# Side-chain edits in a minibinder against a DUF1735 protein

The target is a DUF1735 domain-containing protein from Weeksellaceae, and the sequence used here may be a single domain of it. The binding site is an acidic stretch of β-strands and adjoining loops, with a methionine and a tyrosine providing nonpolar surface among the carboxylates.

Target sequence: MKKYFIFALMGVFSLGAMVSCNDRNDEVIVQNPDNDTYSVVLDINNVNFSIDPANPQSGSIERTFNKPLVDTDVVLIYRKAVSTTDGSPVWQSIPRSIYFGSNVLDYDFDFSRNDIMIYADGNYALSTTPEYISGQTFRVVLVPASQGGKNANVDYSDYNSVIRYFKIDDTKVKTL

The binder is a helical miniprotein of 64 residues.

Starting sequence: SLAERFWLHMLRRKPQNIPIAKRVLGVPELSDRLESLAEVLDKMSPERVTELYEEFIKKVNEAQ

A model of the two together, with the target as the first chain:
């Protein structure tokens, strides 16, 4: 059991970053030579959170990667917001809190080399807001170590900035 | 186990419930560090973790 990965996954720490022990100059643009091996954009489409039967204020989505993560510095997840905004989806980064009235819903996630868990936790019964827990779409972006991942100049909450900076082809998306 | 992963996630969110979890696990003197709780949970079957998690949730709700 890899319990320390669970505790260290507060959204920023990917222990996959420690696999990058190479100290070479990475100024080059690295293309994915094999789409199946190096899929960096994965979609979880139209899924319902499984609400905890013992606790109606919490739920989760579980997904297993098609191939174990080997050389990933950063895992980023974006929730598809209302998609009716003029033809383009709006991607909102998680972790994130949504406030409405006196209620709050928190989205969060963790991951291992084999899987991800996406969490929804509220101060109210989740079943009363199907717009937040049913038919949800998440986009998972895997930033490989070969991209040299970092840096303070990238706003990771801005999907388009991430795609542009890391030169990710988001027209080639796999389903997770 | 997934049950352990979910329980630890909830404790990270609401650390004030850690004393309740320690009592349910029979380790009231254990450190409040989540790593310490994870070590206890790692020794249990997923089925046992699920049973104790359900007891934990019940006790959390009673404390409200």
């Amino acid at each position: 059991m890899k319990k320390y990965f669970i505790f260290a996954l507060m959204g920023v720490f990917s222990l996959g970053a420690m696999v990058s022990c190479n100290d070479r100059n990475d100024e080059v643009i690295v293309q994915n030579p094999d789409n199946d091996t190096y899929s960096v954009v994965l979609d979880i489409n139209n899924v319902n959170f499984s609400i905890d039967p013992a606790n109606p204020q919490s739920g989760s989505i579980e997904r297993t990667f098609n191939k174990p993560l080997v050389d990933t510095d950063v895992v980023l997840i974006y929730r598809k917001a209302v998609s009716t905004t003029d033809g383009s989806p709006v991607w909102q980064s998680i972790p994130r809190s949504i406030y409405f009235g006196s209620n709050v819903l928190d989205y969060d996630f963790d991951f291992s080399r084999n899987d991800i868990m996406i969490y929804a936790d509220g101060n109210y019964a989740l079943s009363t807001t199907p717009e937040y827990i049913s038919g949800q779409t998440f986009r998972v972006v895997l930033v490989p170590a070969s991209q040299g991942g970092k840096n303070a100049n990238v706003d990771y909450s801005d999907y388009n900035s991430v795609i542009r900076y890391f030169k990710i082809d988001d027209t080639k998306v796999k389903t997770l | 186990s997934l049950a352990e992963r979910f329980w630890l996630h909830m404790l990270r969110r609401k650390p004030q419930n850690i004393p309740i979890a320690k009592r349910v696990l029979g380790v009231p003197e254990l450190s409040d560090r989540l790593e310490s709780l994870a070590e206890v949970l790692d020794k249990m079957s997923p089925e046992r973790v699920t049973e104790l998690y359900e007891e934990f949730i019940k006790k959390v709700n009673e404390a409200q």

All structures and changes in binding described here are predictions of a computational model, not experimental observations.

In the starting design, helix 1 makes most of the contacts. Its Arg5 forms salt bridges with target Asp110 and Asp115 and lies against target Met117, while its Arg13 pairs with target Asp106 and Asp121. Between them, binder His9 rests on target Tyr119 and Asp121, hydrogen-bonding to the latter. Binder Leu2 meets target Glu62, and binder Phe6 sits against target Asp52, Ser58 and Tyr119. From helix 4, Tyr53 hydrogen-bonds to target Asp52, and Ile57 covers target loop residues Ala54 and Asn55.

Each mutant is built on and compared with the template, meaning the best design so far.

## 1. D42W/Y53N/I57N

D42W/Y53N/I57N is strongly disfavored by the calculation, and the binder cannot be placed with confidence. Two short amides replace Tyr53 and Ile57, which lie against target Asp52, Ala54 and Asn55 in the template. Losing that packing is a likely cause, although the tryptophan replacing Asp42, a helix 3 residue with no stable target contact, may contribute.

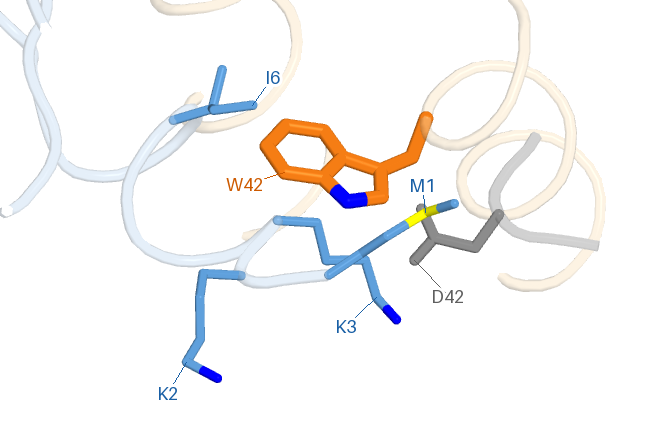
D42W overlaid on the template's pose near target Met1, Lys2 and Lys3, with the old side chain gray, the new one orange and target residues blue. In every panel, a dashed line is a polar contact in that particular model; the description keeps to bonds found in a majority of the models.

## 2. E35I/A38L/E54F

E35I/A38L/E54F is a much poorer predicted binder, with no dependable model of the complex. In the template, Glu35 and Ala38 of helix 3 have no regular partner on the target, and Glu54 of helix 4 only grazes target Ala54. All three positions become more hydrophobic, but the contacts do not explain the loss.

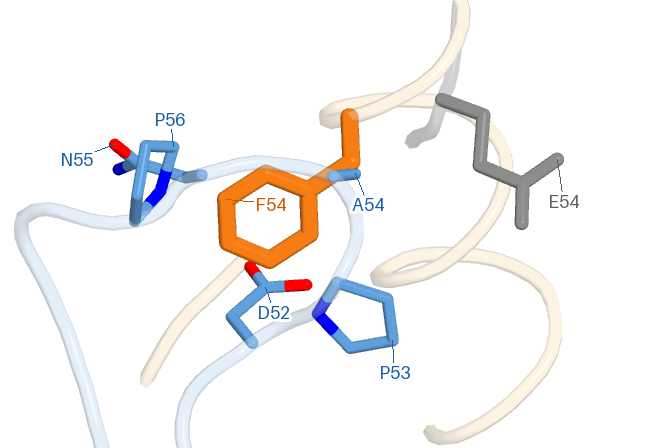
E54F overlaid on the template's pose, beside target Asp52 through Pro56.

## 3. E4Y/R5W

The calculation heavily disfavors E4Y/R5W and settles on no clear binding mode. Binder Glu4 has no lasting contact to lose, whereas Arg5 bridges target Asp110 and Asp115. Tryptophan might cover target Met117, but it cannot balance those charges, which makes R5W the more likely culprit.

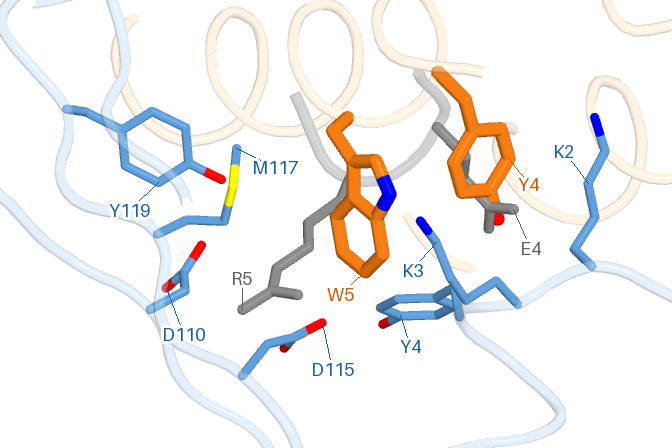
R5W and E4Y with target residues including Asp110, Asp115 and Met117.

## 4. L34N/Y53K/I57Y

L34N/Y53K/I57Y is a poorer predicted binder, and its placement is uncertain. Lysine could in principle pair with target Asp52, but it lacks the ring that Tyr53 lays against that residue. Tyrosine is bulkier than the Ile57 it replaces at the target loop, and a polar residue in place of Leu34, outside the interface, might unsettle helix 3.

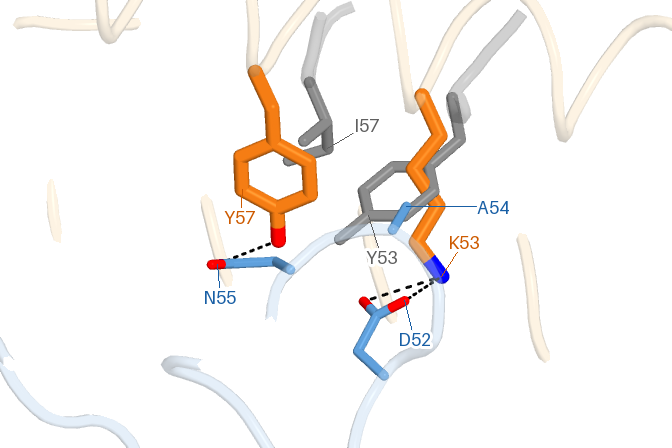
Y53K and I57Y beside target Asp52, Ala54 and Asn55.

## 5. L34Y/E39I

L34Y/E39I is disfavored by the calculation. Neither helix 3 position engages the target consistently, before or after, yet the binder shifts and its Leu2 gains contact with target Met117. The cost is presumably indirect, since the contacts offer no explanation.

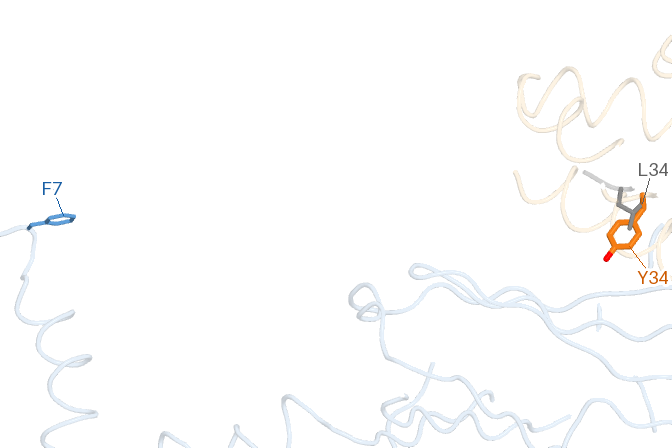
L34Y shown with target Phe7.

## 6. M10A/E35K/E39K

Predicted binding falls sharply with M10A/E35K/E39K, and no reliable pose emerges. Binder Met10 only brushes target Asn55 and Ser58 in the template, and the two glutamates make no persistent contact. Positive charge might seem to suit an acidic target, but adding it on helix 3 while trimming Met10 does not pay off.

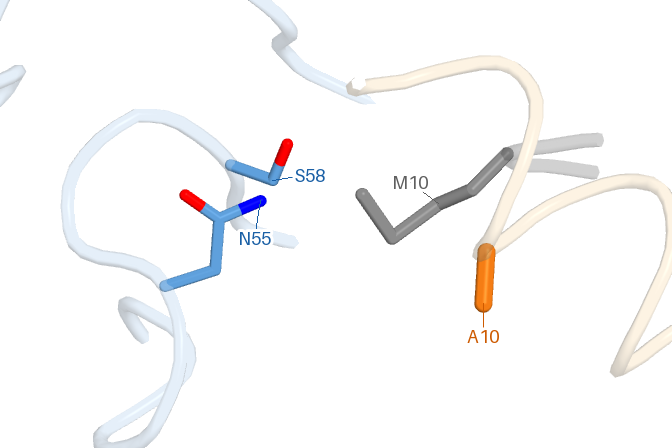
M10A overlaid on the template's pose, near target Asn55 and Ser58.

## 7. H9Y/L34F

H9Y/L34F comes out as a poorer predicted binder, without a well-defined complex. Binder His9 fits against target Tyr119 while hydrogen-bonding to Asp121, and the longer tyrosine probably cannot reproduce that geometry. Any effect of L34F, away from the interface, cannot be separated out.

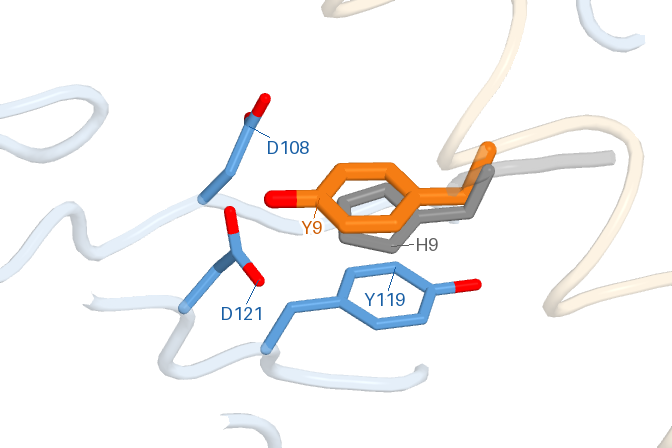
H9Y with target Asp108, Tyr119 and Asp121.

## 8. L2F/F6W/Y53F

L2F/F6W/Y53F is strongly disfavored by the calculation, which leaves the binding mode unresolved. Y53F deletes the hydroxyl that hydrogen-bonds to target Asp52. The other edits enlarge side chains already in contact, Leu2 with target Glu62 and Phe6 with target Asp52, Ser58 and Tyr119, so crowding under helix 1 is also plausible.

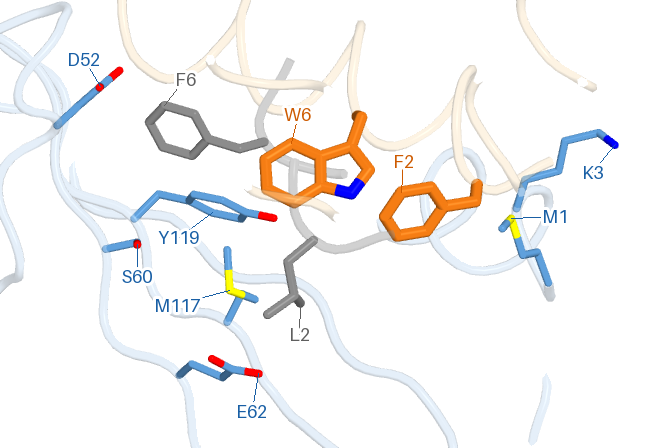
F6W and L2F overlaid on the template's pose, with target residues including Asp52, Glu62, Met117 and Tyr119.

## 9. F6I/E54V

F6I/E54V is a much better predicted binder. Where Phe6 presses on the target, Ile6 only skims target Asp52, Ser60, Met117 and Tyr119. Binder Val54, like the glutamate before it, grazes target Ala54. The binder shifts, bringing its Leu2 onto target Met117 and its Ala38 onto target Lys2.

The smaller residue at position 6 may let helix 1 seat better, and removing a carboxylate may ease repulsion from the acidic surface. Neither edit is tested alone, and both pass into the new template.

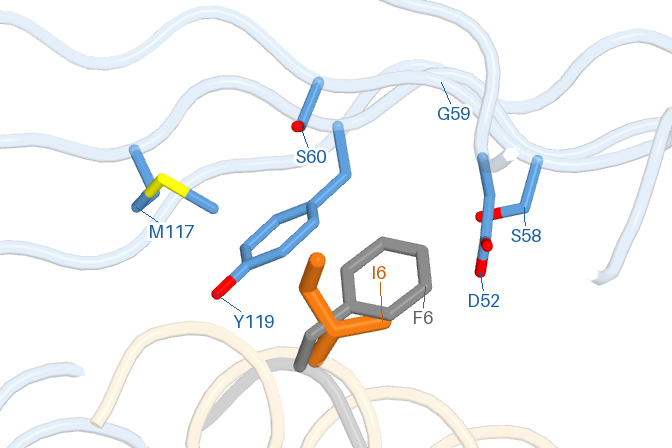
F6I among target Asp52, Ser58, Ser60, Met117 and Tyr119.

## 10. D42R/I57T

D42R/I57T is a far poorer predicted binder than the new template. Binder Ile57 lies against target Asn55, whereas the smaller, more polar threonine only brushes target Ala54. Position 42 loses its faint contact with target Met1, and as the pose changes, binder Ala38 leaves target Lys2. Thinner packing on the loop may account for part of the drop.

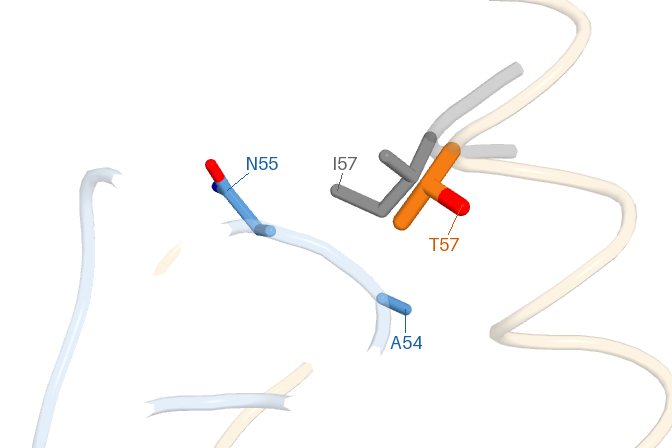
I57T beside target Ala54 and Asn55.

## 11. A3Y/T50V

The calculation disfavors A3Y/T50V by a wide margin. Neither original residue has a stable target contact. In the shifted complex, binder Tyr3 meets target Val74, Ala145 and Gly148 and hydrogen-bonds to the backbone of Pro144 and Ala145, while binder Val50 also meets target Ala145. These contacts lie outside the original site, so they may reflect a less favorable arrangement overall.

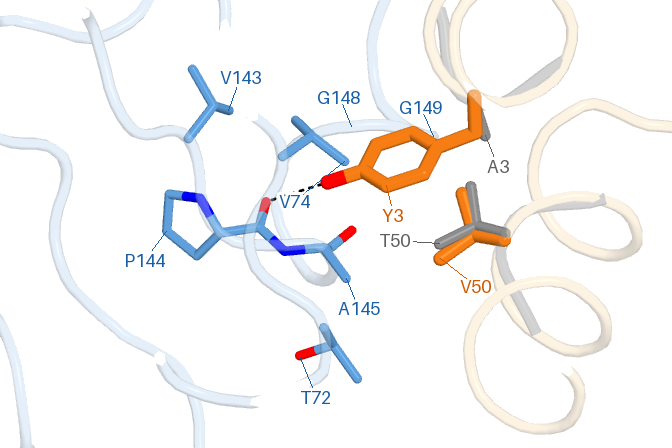
A3Y and T50V near target Val74, Pro144, Ala145 and Gly148, with the template overlaid on the mutant's pose.

## 12. L8I/Y53R/I57K

L8I/Y53R/I57K is a much poorer predicted binder. Arg53 forms a salt bridge with target Asp52 in place of the tyrosine's hydrogen bond and packing, Lys57 still lies on target Asn55, and position 8 stays out of the interface. The binder moves, and its Ala38 loses target Lys2. In this combination, a new charge pair apparently cannot make up for what is lost.

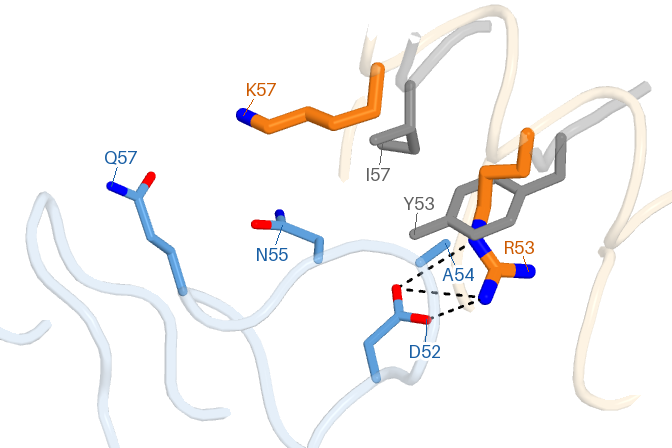
Y53R and I57K with target Asp52, Ala54, Asn55 and Gln57.

## 13. H9L/I57T

H9L/I57T is heavily disfavored by the calculation and yields no trustworthy pose. A leucine side chain cannot make the hydrogen bond from binder His9 to target Asp121, and threonine offers target Asn55 less surface than Ile57 does. Either could matter, and I57T also appears in mutant 10.

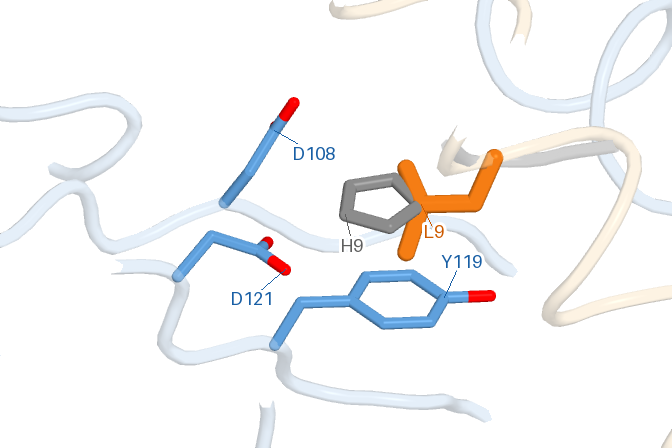
H9L overlaid on the template's pose, with target Asp108, Tyr119 and Asp121.

## 14. L2W/I6M/R13E

Predicted binding is far weaker for L2W/I6M/R13E. Binder Arg13 pairs with target Asp106 and Asp121, and glutamate puts a negative charge beside both, the most evident liability. Position 2 trades target Met117 for packing on Asp52 and a hydrogen bond to Ser60. Binder Met6 settles on target Tyr119, while binder Ala38 loses target Lys2. The new contacts seem unable to offset the charge reversal.

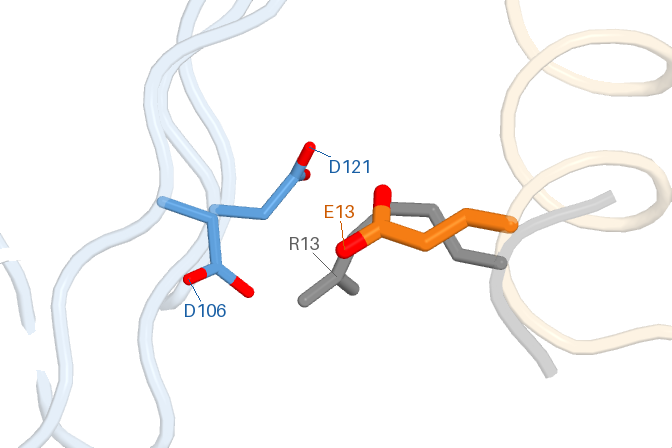
R13E with target Asp106 and Asp121.

## 15. M10F/E29D/S36D

M10F/E29D/S36D is favored by the calculation, and all three edits enter the template. Phe10 touches target Asn55 only lightly, as methionine does, and neither position 29 in a binder loop nor position 36 in helix 3 holds a target contact before or after. Elsewhere, binder Ile57 gains packing on target Ala54 and binder Ala38 loses target Lys2. A subtle reseating is possible, but the contacts do not reveal which edit helps.

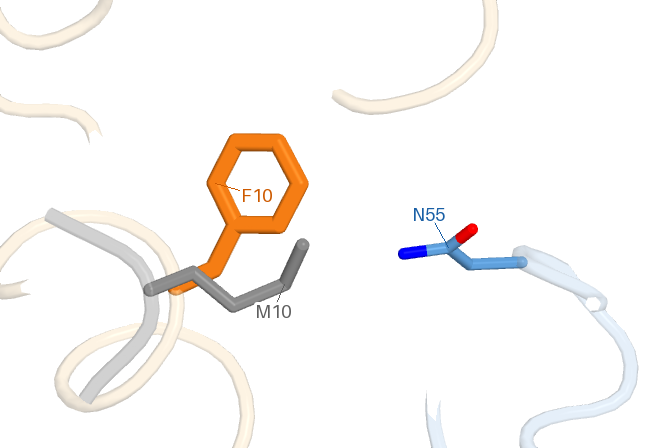
M10F beside target Asn55.

## 16. H9Y/D42H/Y53H

H9Y/D42H/Y53H is a much poorer predicted binder than the updated template. Tyr9 stays on target Tyr119 but now contacts target Asp108, hydrogen-bonding there instead of to Asp121. His53 keeps a hydrogen bond to target Asp52 without the packing, His42 gives up a glancing contact with target Tyr4, and binder Arg13 adds packing on target Asp106. Both polar sites remain hydrogen-bonded, which suggests that the partner and the fit also matter.

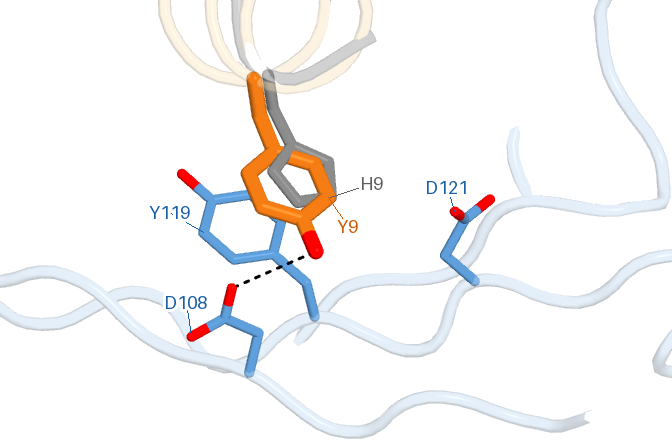
H9Y alongside target Asp108, Tyr119 and Asp121.

## 17. R12S/I57L

The calculation strongly disfavors R12S/I57L. Serine removes a helix 1 positive charge that just reaches target Asp110, and the pose shifts, although Leu57 still rests on target Ala54. Binder Arg12 may supply longer-range attraction, or the shape of residue 57 may matter.

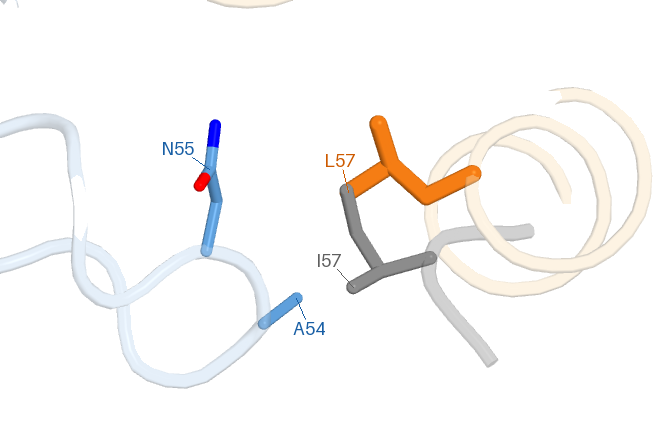
I57L beside target Ala54 and Asn55.

## 18. E4V/I57L

E4V/I57L is also a far poorer predicted binder. Position 4 remains outside the interface and Leu57 retains target Ala54, but binder Tyr53 loses its packing on target Asp52. Since mutant 17 shares I57L, a reasonable inference is that isoleucine's branching suits this spot, perhaps by supporting Tyr53 one helical turn away.

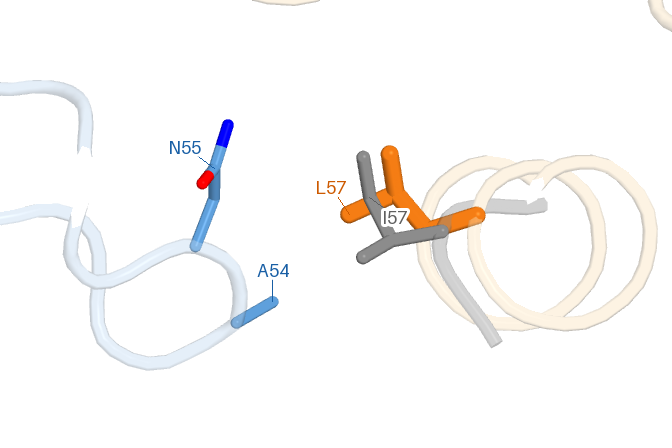
I57L with target loop residues Ala54 and Asn55.

## 19. I6K/H9A/R13N

I6K/H9A/R13N is strongly disfavored by the calculation, with no credible placement on the target. Alanine cannot reproduce the contacts of His9 with target Tyr119 and Asp121, and asparagine lacks the charge that Arg13 offers target Asp106 and Asp121. Lys6 also introduces a charge where isoleucine skims a mixed surface of target Asp52, Ser60 and Met117.

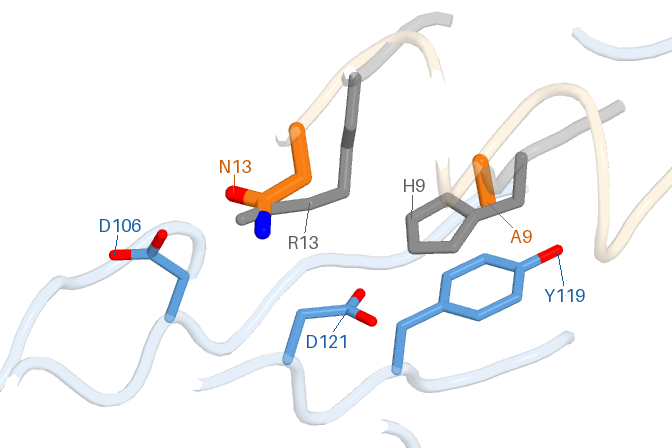
R13N and H9A with target Asp106, Tyr119 and Asp121.

## What the target wants from a binder

The best design is mutant 15, which carries F6I/M10F/E29D/S36D/E54V and is a much better predicted binder than the starting design.

Final sequence: SLAERIWLHFLRRKPQNIPIAKRVLGVPDLSDRLEDLAEVLDKMSPERVTELYVEFIKKVNEAQ

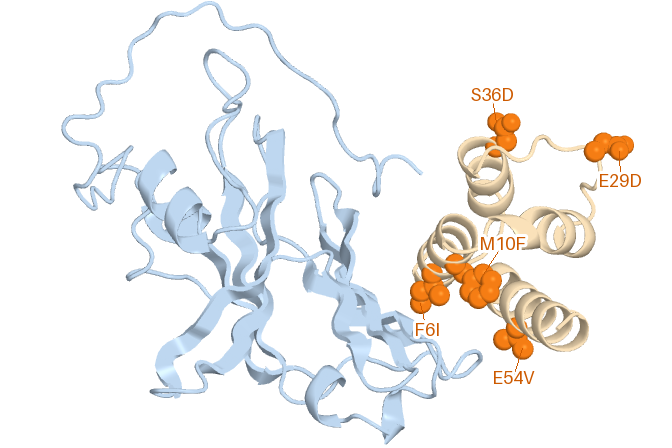
The final complex, with the target pale blue, the binder pale orange and side chains that differ from the start as orange spheres.

In this confidently modelled interface, the predictions favor a helix 1 that matches the target's acidic strands. Binder Arg5 pairs with target Asp110 and Asp115, and binder Arg13 with target Asp106 and Asp121. Between them, a compact histidine at position 9 rests on target Tyr119 and hydrogen-bonds to Asp121, while binder Leu2 joins Arg5 over target Met117. On helix 4, they favor tyrosine at 53, giving target Asp52 both packing and a hydrogen bond, and isoleucine at 57 against target Ala54.

At the margins, the predictions favor Ile6 together with Val54, and Phe10 together with Asp29 and Asp36. Because every mutant combines edits, preferences at single positions remain inferences. The calculations argue against removing or reversing the arginine charges, replacing His9, Tyr53 or Ile57 even conservatively, putting larger aromatics at positions 2 and 6, and counting on extra hydrophobic or positive residues on helix 3.